A sheet of protein strands poses an awkward chemical problem when it mixes greasy side chains with histidines, hydroxyls and acids. A binder has to cover the nonpolar surface without stranding polar groups away from water. The sheet here belongs to S-adenosylmethionine decarboxylase proenzyme from Bacillales, and the binder is a helical miniprotein of 63 residues that meets it with its first and third helices.

Target sequence: MDLKNLALGRHVLIEYYGCTTEIIENNGLIEQYMREAADHAGARVVESVFHHFNPYGVSGAVIIAESHLTIHTWPEYDFASVDVYTCGDEVDPSKAADYLSVKLQAKKTELMEIPRGIAGKIKQFANQRDNKKPEKIEMEKSEG

Starting binder: SLEEKVAALLILVRSEISFDPELKAEFEAKIEDVLRNAKNDEEKIRKLFQILDEFHRRFRERQ

Predicted starting complex, target first:
Amino acid sequence: MDLKNLALGRHVLIEYYGCTTEIIENNGLIEQYMREAADHAGARVVESVFHHFNPYGVSGAVIIAESHLTIHTWPEYDFASVDVYTCGDEVDPSKAADYLSVKLQAKKTELMEIPRGIAGKIKQFANQRDNKKPEKIEMEKSEG
Amino acid sequence: SLEEKVAALLILVRSEISFDPELKAEFEAKIEDVLRNAKNDEEKIRKLFQILDEFHRRFRERQ
Repeated sequence: MDLKNLALGRHVLIEYYGCTTEIIENNGLIEQYMREAADHAGARVVESVFHHFNPYGVSGAVIIAESHLTIHTWPEYDFASVDVYTCGDEVDPSKAADYLSVKLQAKKTELMEIPRGIAGKIKQFANQRDNKKPEKIEMEKSEG
Repeated sequence: SLEEKVAALLILVRSEISFDPELKAEFEAKIEDVLRNAKNDEEKIRKLFQILDEFHRRFRERQ
């Protein structure tokens, strides 16, 4: 089943374990790799910002035409946390995730994808104009 | 542009403060104050980086 028909966007959260310390403490390399990851996913980069913390750690964001990527690194644990949020059919966030796994030299990668803008829920609430039934649904918690 | 840089930095700061739900509300208020009161985009950028560094320091103290 095609996920883009089920939701407006894809939000991929990735945990990268066992990364090479010298890479994930390096602000310039992290900026380079994150912008390249966005390009590899087919996204158009609009702007980015990266910051190196004292005594160590890099955080950054890349804005792409429809959304963004972020990264936060903990060199003291050889760990990086990335999220890739995309909309539209032409961008594939999993390609960014895979690119970064290679470039950060992660020994283990754990990924979770969250569909955003669930088509059934959007359609359900957009079409309800007359009356609201007490019991609407409820597989999930509130918004989300 | 500076406007695009402000947007990118806002995303970054909001992503960063989400790591600590107990501090998040305080820092959201600091962000809103900057957006409301800063005189131009250069000042927004400077103050948002200050917020980012402050959050990082307090986050590490709580670990």

Every structure and every effect on binding described here is a computed prediction, not a measurement. All replacements are in the binder, and each design is compared with the incumbent, the best design up to that point.

## Design 1: F19Y

Q: Is the F19Y variant predicted to lose affinity for the target?

A: Yes, a great deal. The binder's F19, in the first helix, rests against target H72 and W74. Tyrosine adds only a hydroxyl, yet the variant cannot be placed reliably on the target. The ring's tip may have no room for a polar group.

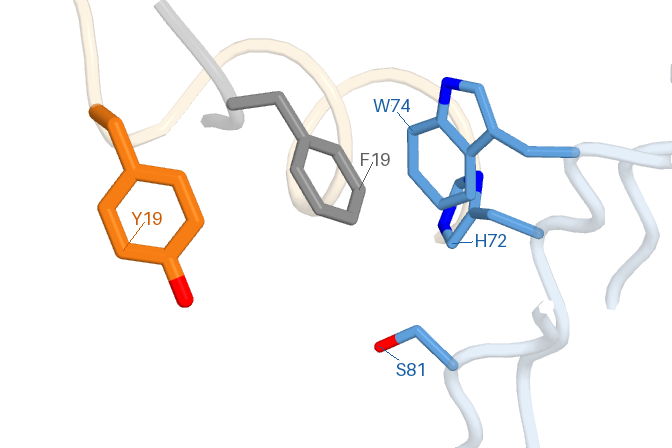
F19Y laid onto the earlier design's pose, with the old side chain gray, the new one orange and target H72, W74 and S81 blue. Here and below, any dashes link polar atoms that lie close in one sampled model; some don't hold up in repeat predictions, and the text doesn't count them.

## Design 2: L12N and R60A

Q: Should the pairing of L12N and R60A be avoided?

A: Yes, predicted binding drops sharply. In the incumbent, L12 covers target V49, S59 and G60, while R60 forms a salt bridge with target E76. The variant has no convincing bound arrangement. Making a nonpolar contact polar could be responsible, as could removing the charge pair.

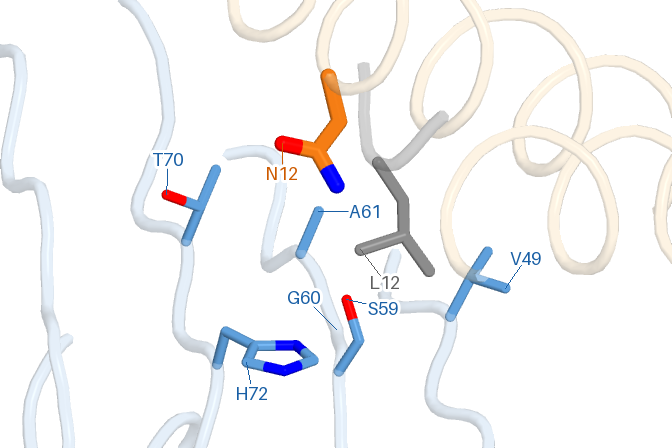
L12N with target V49, S59, G60, A61, T70 and H72.

## Design 3: A7E

Q: Would you expect A7E to loosen the binder's hold?

A: No, the modelled hold is about the same. Alanine and glutamate both merely graze target I63, so the new charge probably stays in water. The starting design remains the incumbent.

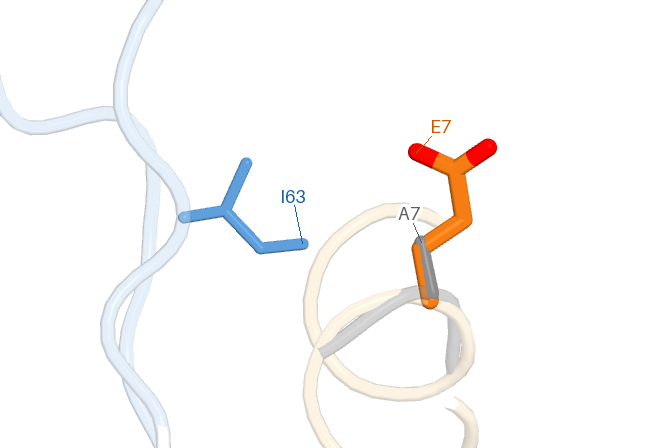
A7E beside target I63.

## Design 4: F49L

Q: Does F49L cost the binder affinity?

A: Yes, the predicted loss is large. The binder's F49 reaches from the third helix to target V49 and H51, and with leucine the model finds no dependable fit. Leucine is still greasy, which suggests that the ring's size or flat face matters.

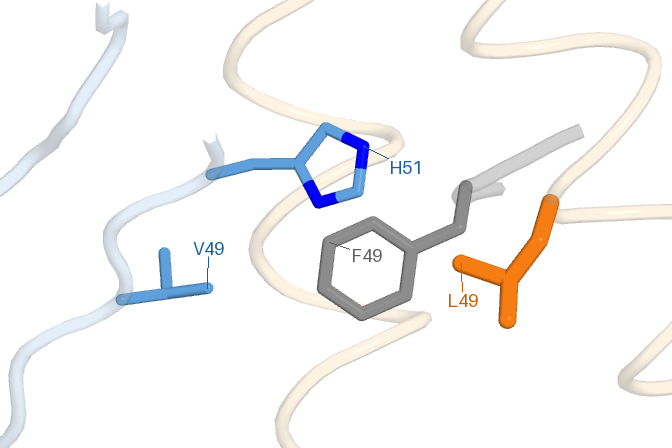
F49L with target V49 and H51.

## Design 5: L9S

Q: Is L9S a replacement to avoid?

A: Yes, computed binding falls steeply. The binder's L9 leans on target V49, and with serine the binder's position becomes uncertain. A small polar side chain presumably leaves that valine poorly covered.

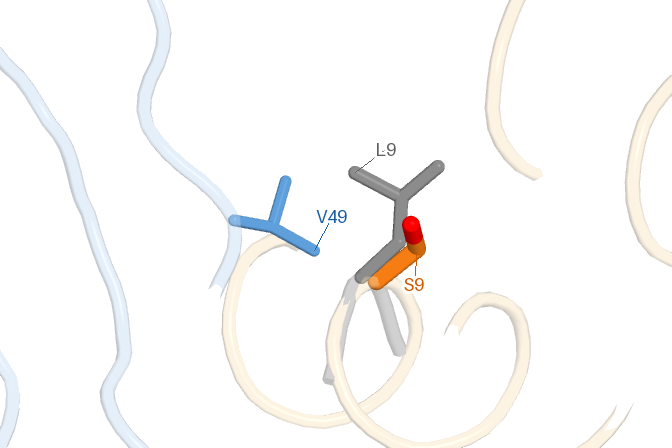
L9S next to target V49.

## Design 6: E4R and A7E

Q: Would you expect E4R and A7E together to loosen the hold?

A: No, they are predicted to tighten it. The binder's E4 lies against target V46 and E47, putting two negative charges close together. R4 keeps those contacts without the repulsion. E7 now settles against target I63, while the binder's A8 loses touch with target S48.

Since A7E alone is neutral, relief of the charge clash is the likelier cause, though the two replacements may cooperate. This design becomes the incumbent, and both carry forward.

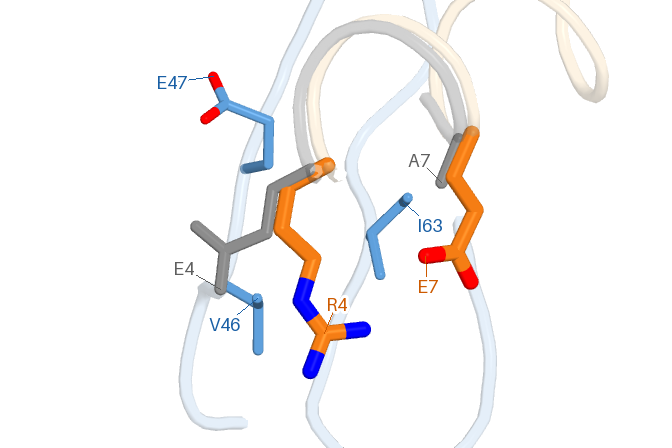
E4R and A7E with target V46, E47 and I63.

## Design 7: F19S

Q: Does the F19S variant lose affinity?

A: Yes, heavily, according to the prediction. No trustworthy complex emerges. Serine is probably too small and polar to stand in for the ring against target H72 and W74.

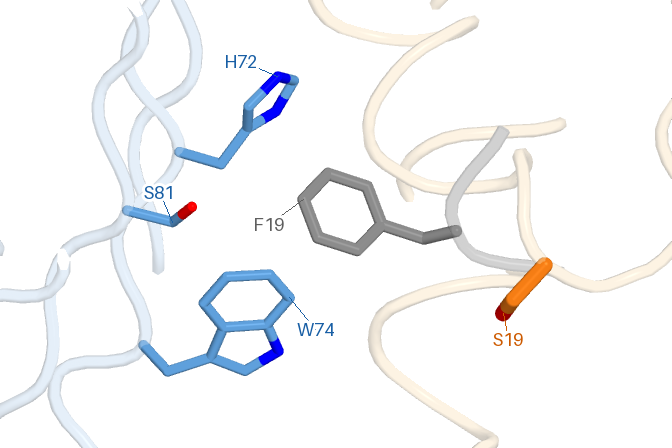
F19S laid onto the earlier design's pose, with target H72, W74 and S81.

## Design 8: F19Q

Q: Should F19Q be avoided?

A: Yes, predicted binding is far weaker, again with no settled placement. Glutamine reaches further than serine but ends in a polar amide. Taken with tyrosine and serine, it suggests that target H72 and W74 favor a wholly nonpolar ring here.

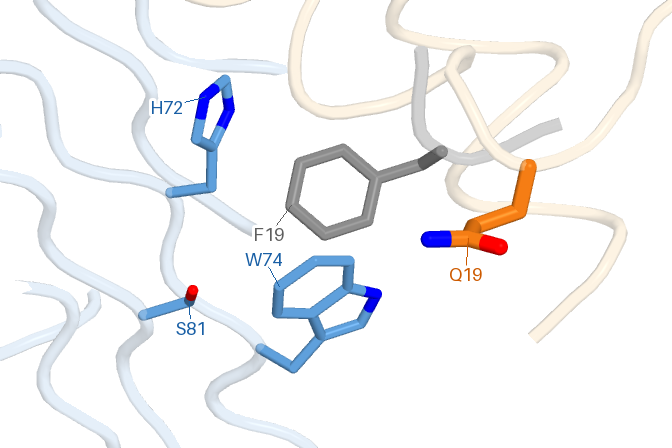
F19Q laid onto the earlier design's pose, with target H72, W74 and S81.

## Design 9: H56M

Q: Would you expect H56M to weaken the binder's grip?

A: No, the computed grip is essentially unchanged. The binder's H56, in the third helix, sits against target F53. Flexible methionine keeps that contact and also reaches target W74, but the extra touch brings no clear gain. The incumbent keeps H56.

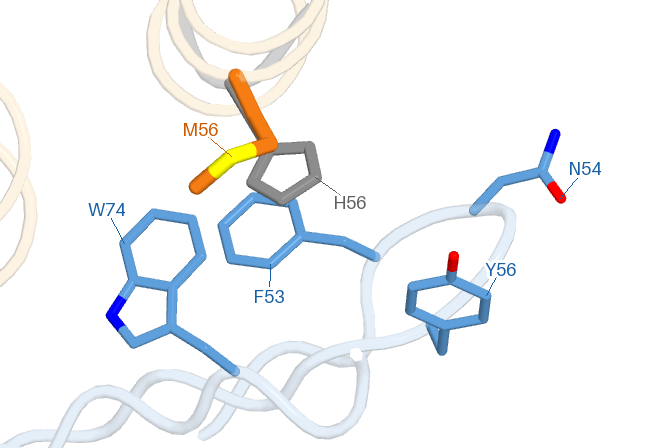
H56M with target F53, N54, Y56 and W74.

## Design 10: E7L and R60Y

Q: Does the variant with E7L and R60Y lose affinity?

A: Yes, much of its predicted affinity goes. In the incumbent, E7 touches target I63 and R60 pairs with target E76. Here the binder shifts, and neither new side chain holds a lasting contact. Losing the salt bridge is a plausible cause, but the two effects cannot be separated.

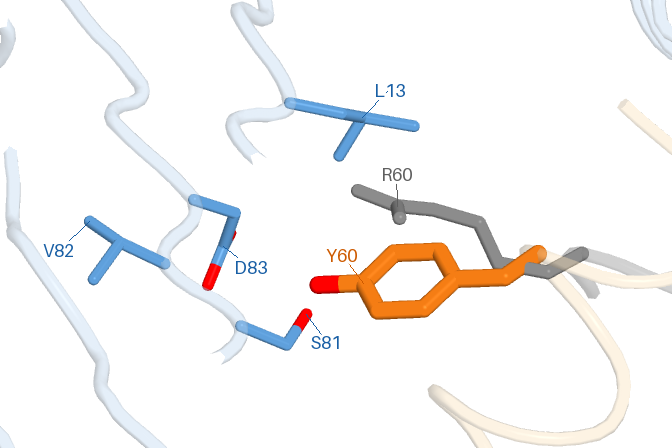
R60Y, with the old binder laid onto the new pose, near target L13, S81, V82 and D83.

## Design 11: H56Y

Q: Should a designer avoid H56Y?

A: Yes, modelled binding drops a long way. The new tyrosine keeps the contact with target F53 and hydrogen-bonds to the backbone of the target's own Y56. Elsewhere, the binder's S15 loses its hydrogen bond to target H72, E16 leaves target F53, and E7 leaves target I63. The bulky, rigid ring may be nudging the first helix out of place.

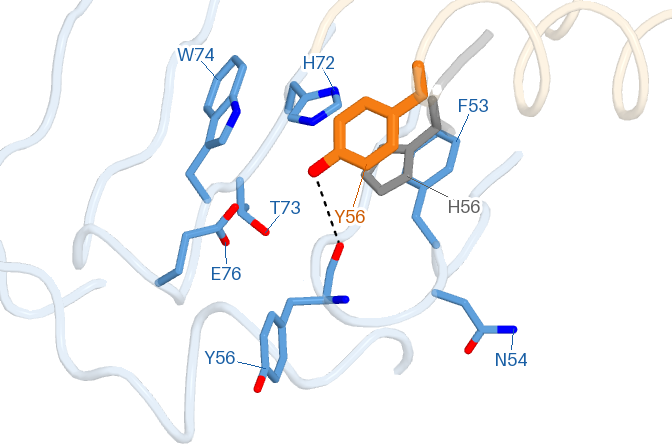
H56Y with target F53, N54, Y56, H72, T73, W74 and E76.

## Design 12: S1N and L12I

Q: Would you expect S1N with L12I to loosen the hold?

A: Yes, the predicted hold is far looser, and no reliable complex forms in the model. The binder's S1 only brushes target E47, so suspicion falls on L12, over target V49, S59 and G60. Isoleucine branches closer to the backbone and may fit there poorly, although this pair does not isolate it.

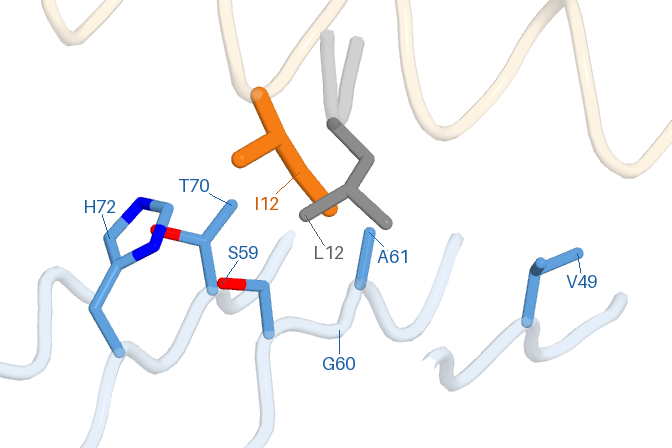
L12I with target V49, S59, G60, A61, T70 and H72.

## Design 13: L9F and H56R

Q: Is affinity lost with L9F and H56R?

A: No, predicted affinity is roughly preserved. F9 covers target V49 as leucine does. R56 keeps target F53, adds W74, and hydrogen-bonds to target S59 and the T73 backbone. The binder's R60 also bonds to the backbone of target N54.

In exchange, the binder's K5 loses its hydrogen bond to the target S48 backbone, and E7 and I11 both leave target I63. The gains and losses seem to cancel, and the incumbent stays.

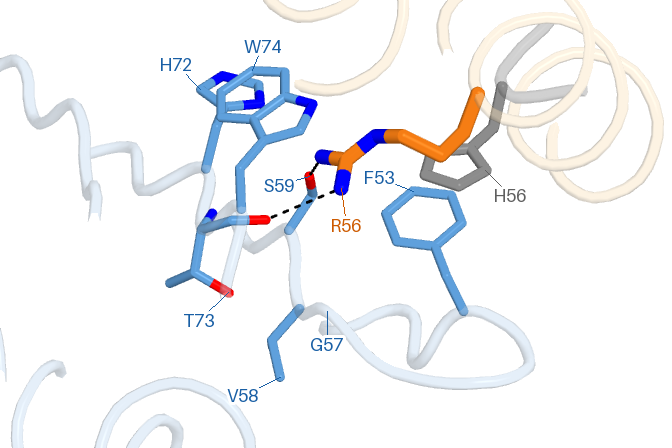
H56R with target F53, S59, H72, T73 and W74.

## Design 14: R4L and I51V

Q: Should R4L with I51V be avoided?

A: Not necessarily; the pair is predicted to be neutral. L4 rests on target V46 and E47 just as R4 does, and binder position 51 makes no lasting target contact with either side chain. This suggests that position 4 benefits more from shedding a negative charge than from gaining a positive one. Neither replacement is kept.

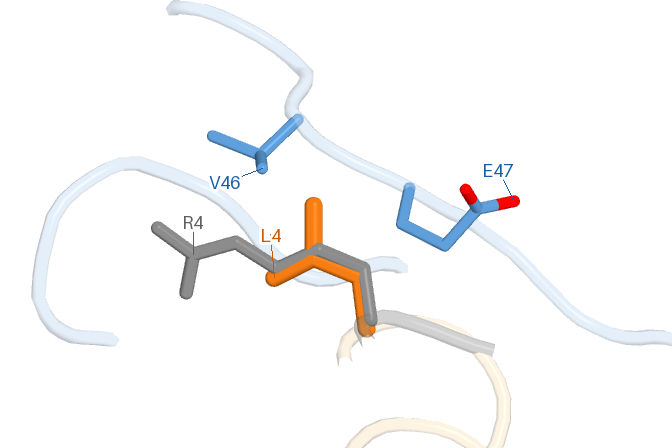
R4L with target V46 and E47.

## Design 15: E16Y

Q: Would you expect E16Y to loosen the binder's hold?

A: No, it tightens the modelled hold. The binder's E16 lies against target F53 and H72 and hydrogen-bonds to target S59 and H72. Tyrosine gives up those bonds but stays against both rings. Meanwhile, the binder's I11 gains contact with target A61, S15 hydrogen-bonds to target T70, and R60 meets target W74.

An aromatic ring probably suits these neighbors better than a charge that is costly to shield from water. E16Y joins R4 and E7 in the new incumbent.

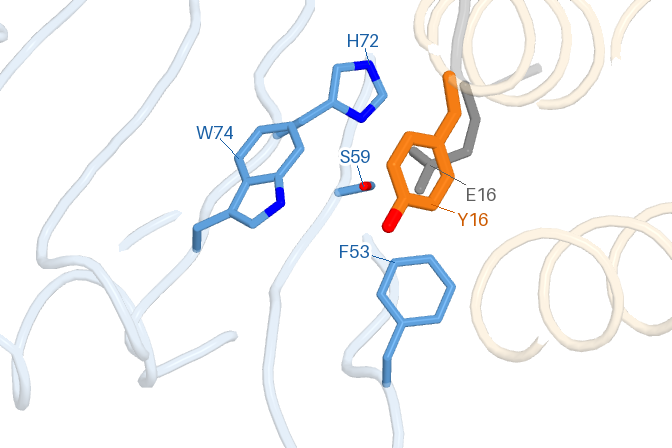
E16Y with target F53, S59, H72 and W74.

## Design 16: L12W

Q: Does the L12W variant give up affinity?

A: Yes, by a wide predicted margin, and its position on the target is unresolved. Tryptophan is probably too large for the space that leucine fills over target V49, S59 and G60. Together with the asparagine and isoleucine designs, this points to a site that is selective about shape as well as polarity.

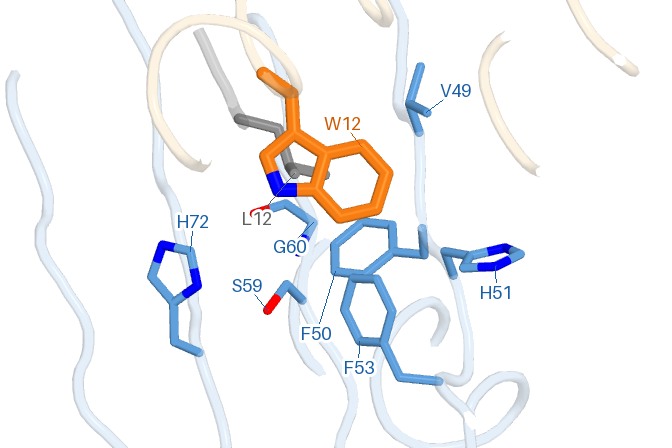
L12W with target V49, F50, H51, F53, S59, G60 and H72.

## Design 17: F19V and D53L

Q: Is F19V with D53L a combination to avoid?

A: Yes, computed binding drops severely. In the incumbent, F19 touches target H72, W74 and S81, and D53 hydrogen-bonds to target H51. The variant sits differently, with V19 against target H11 and R116 and L53 against target H72 and W74. Losing either the ring or the hydrogen bond could undo the original arrangement.

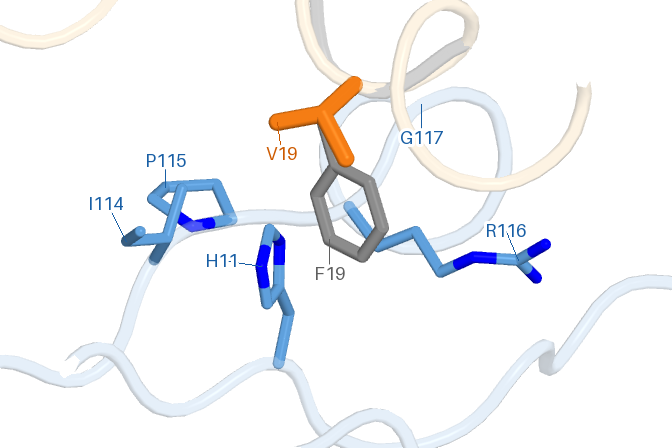
F19V, with the old binder laid onto the new pose, near target H11, I114, P115, R116 and G117.

## Design 18: D53K and H56D

Q: Would you expect D53K and H56D to loosen the hold?

A: Yes, the prediction is a much looser hold. K53 only skims target H51 and F53, without aspartate's hydrogen bond. D56 still touches target F53 but lacks the bond that H56 makes, in this incumbent, to the backbone of target Y56.

The binder's K5 moves from target V49 onto E47, L9 also leaves V49, and S15 loses its bond to target T70. The disturbance thus reaches the first helix, and either replacement could be the source.

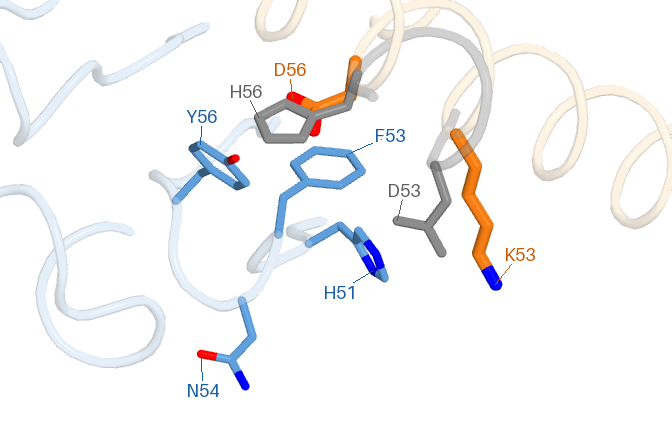
D53K and H56D with target H51, F53, N54 and Y56.

## What this target wants

The best design overall is design 15, which carries E4R, A7E and E16Y. It is predicted to bind far better than the starting design, with a confidently modelled interface.

Final binder: SLERKVEALLILVRSYISFDPELKAEFEAKIEDVLRNAKNDEEKIRKLFQILDEFHRRFRERQ

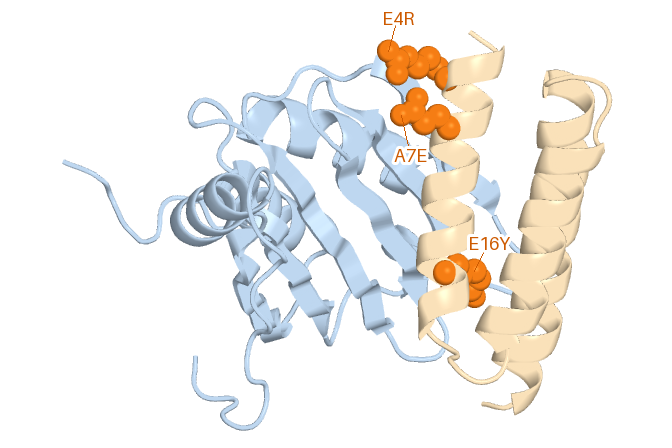
The whole final complex, with the target pale blue, the binder pale orange and the side chains that differ from the start as orange spheres.

The predictions favor a closely fitted nonpolar core. Around target V49, that means leucine at binder position 12, phenylalanine at 49, and leucine or possibly phenylalanine at 9. Beside target F53, H72 and W74, they favor tyrosine at binder position 16 and phenylalanine at 19. The binder's A8, I11, L52 and F59 complete the nonpolar surface, though none is varied here.

Among the polar contacts, the best model pairs binder K5 with target E47, S15 with target T70 and H72, D53 with target H51, and R60 with target E76. Every design that replaces D53 or R60 fares much worse, but always with a second replacement, so the case for keeping them is suggestive. There is more freedom at binder position 4, where arginine or leucine serves, at 7, where alanine or glutamate does, and at 56, which accepts histidine, methionine and apparently arginine.

The predictions argue against an acid at binder position 4 next to target E47, serine at 9, tyrosine at 56, and any of the tested departures from L12, F19 and F49. They favor matching shape and local chemistry over simply adding hydrogen bonds.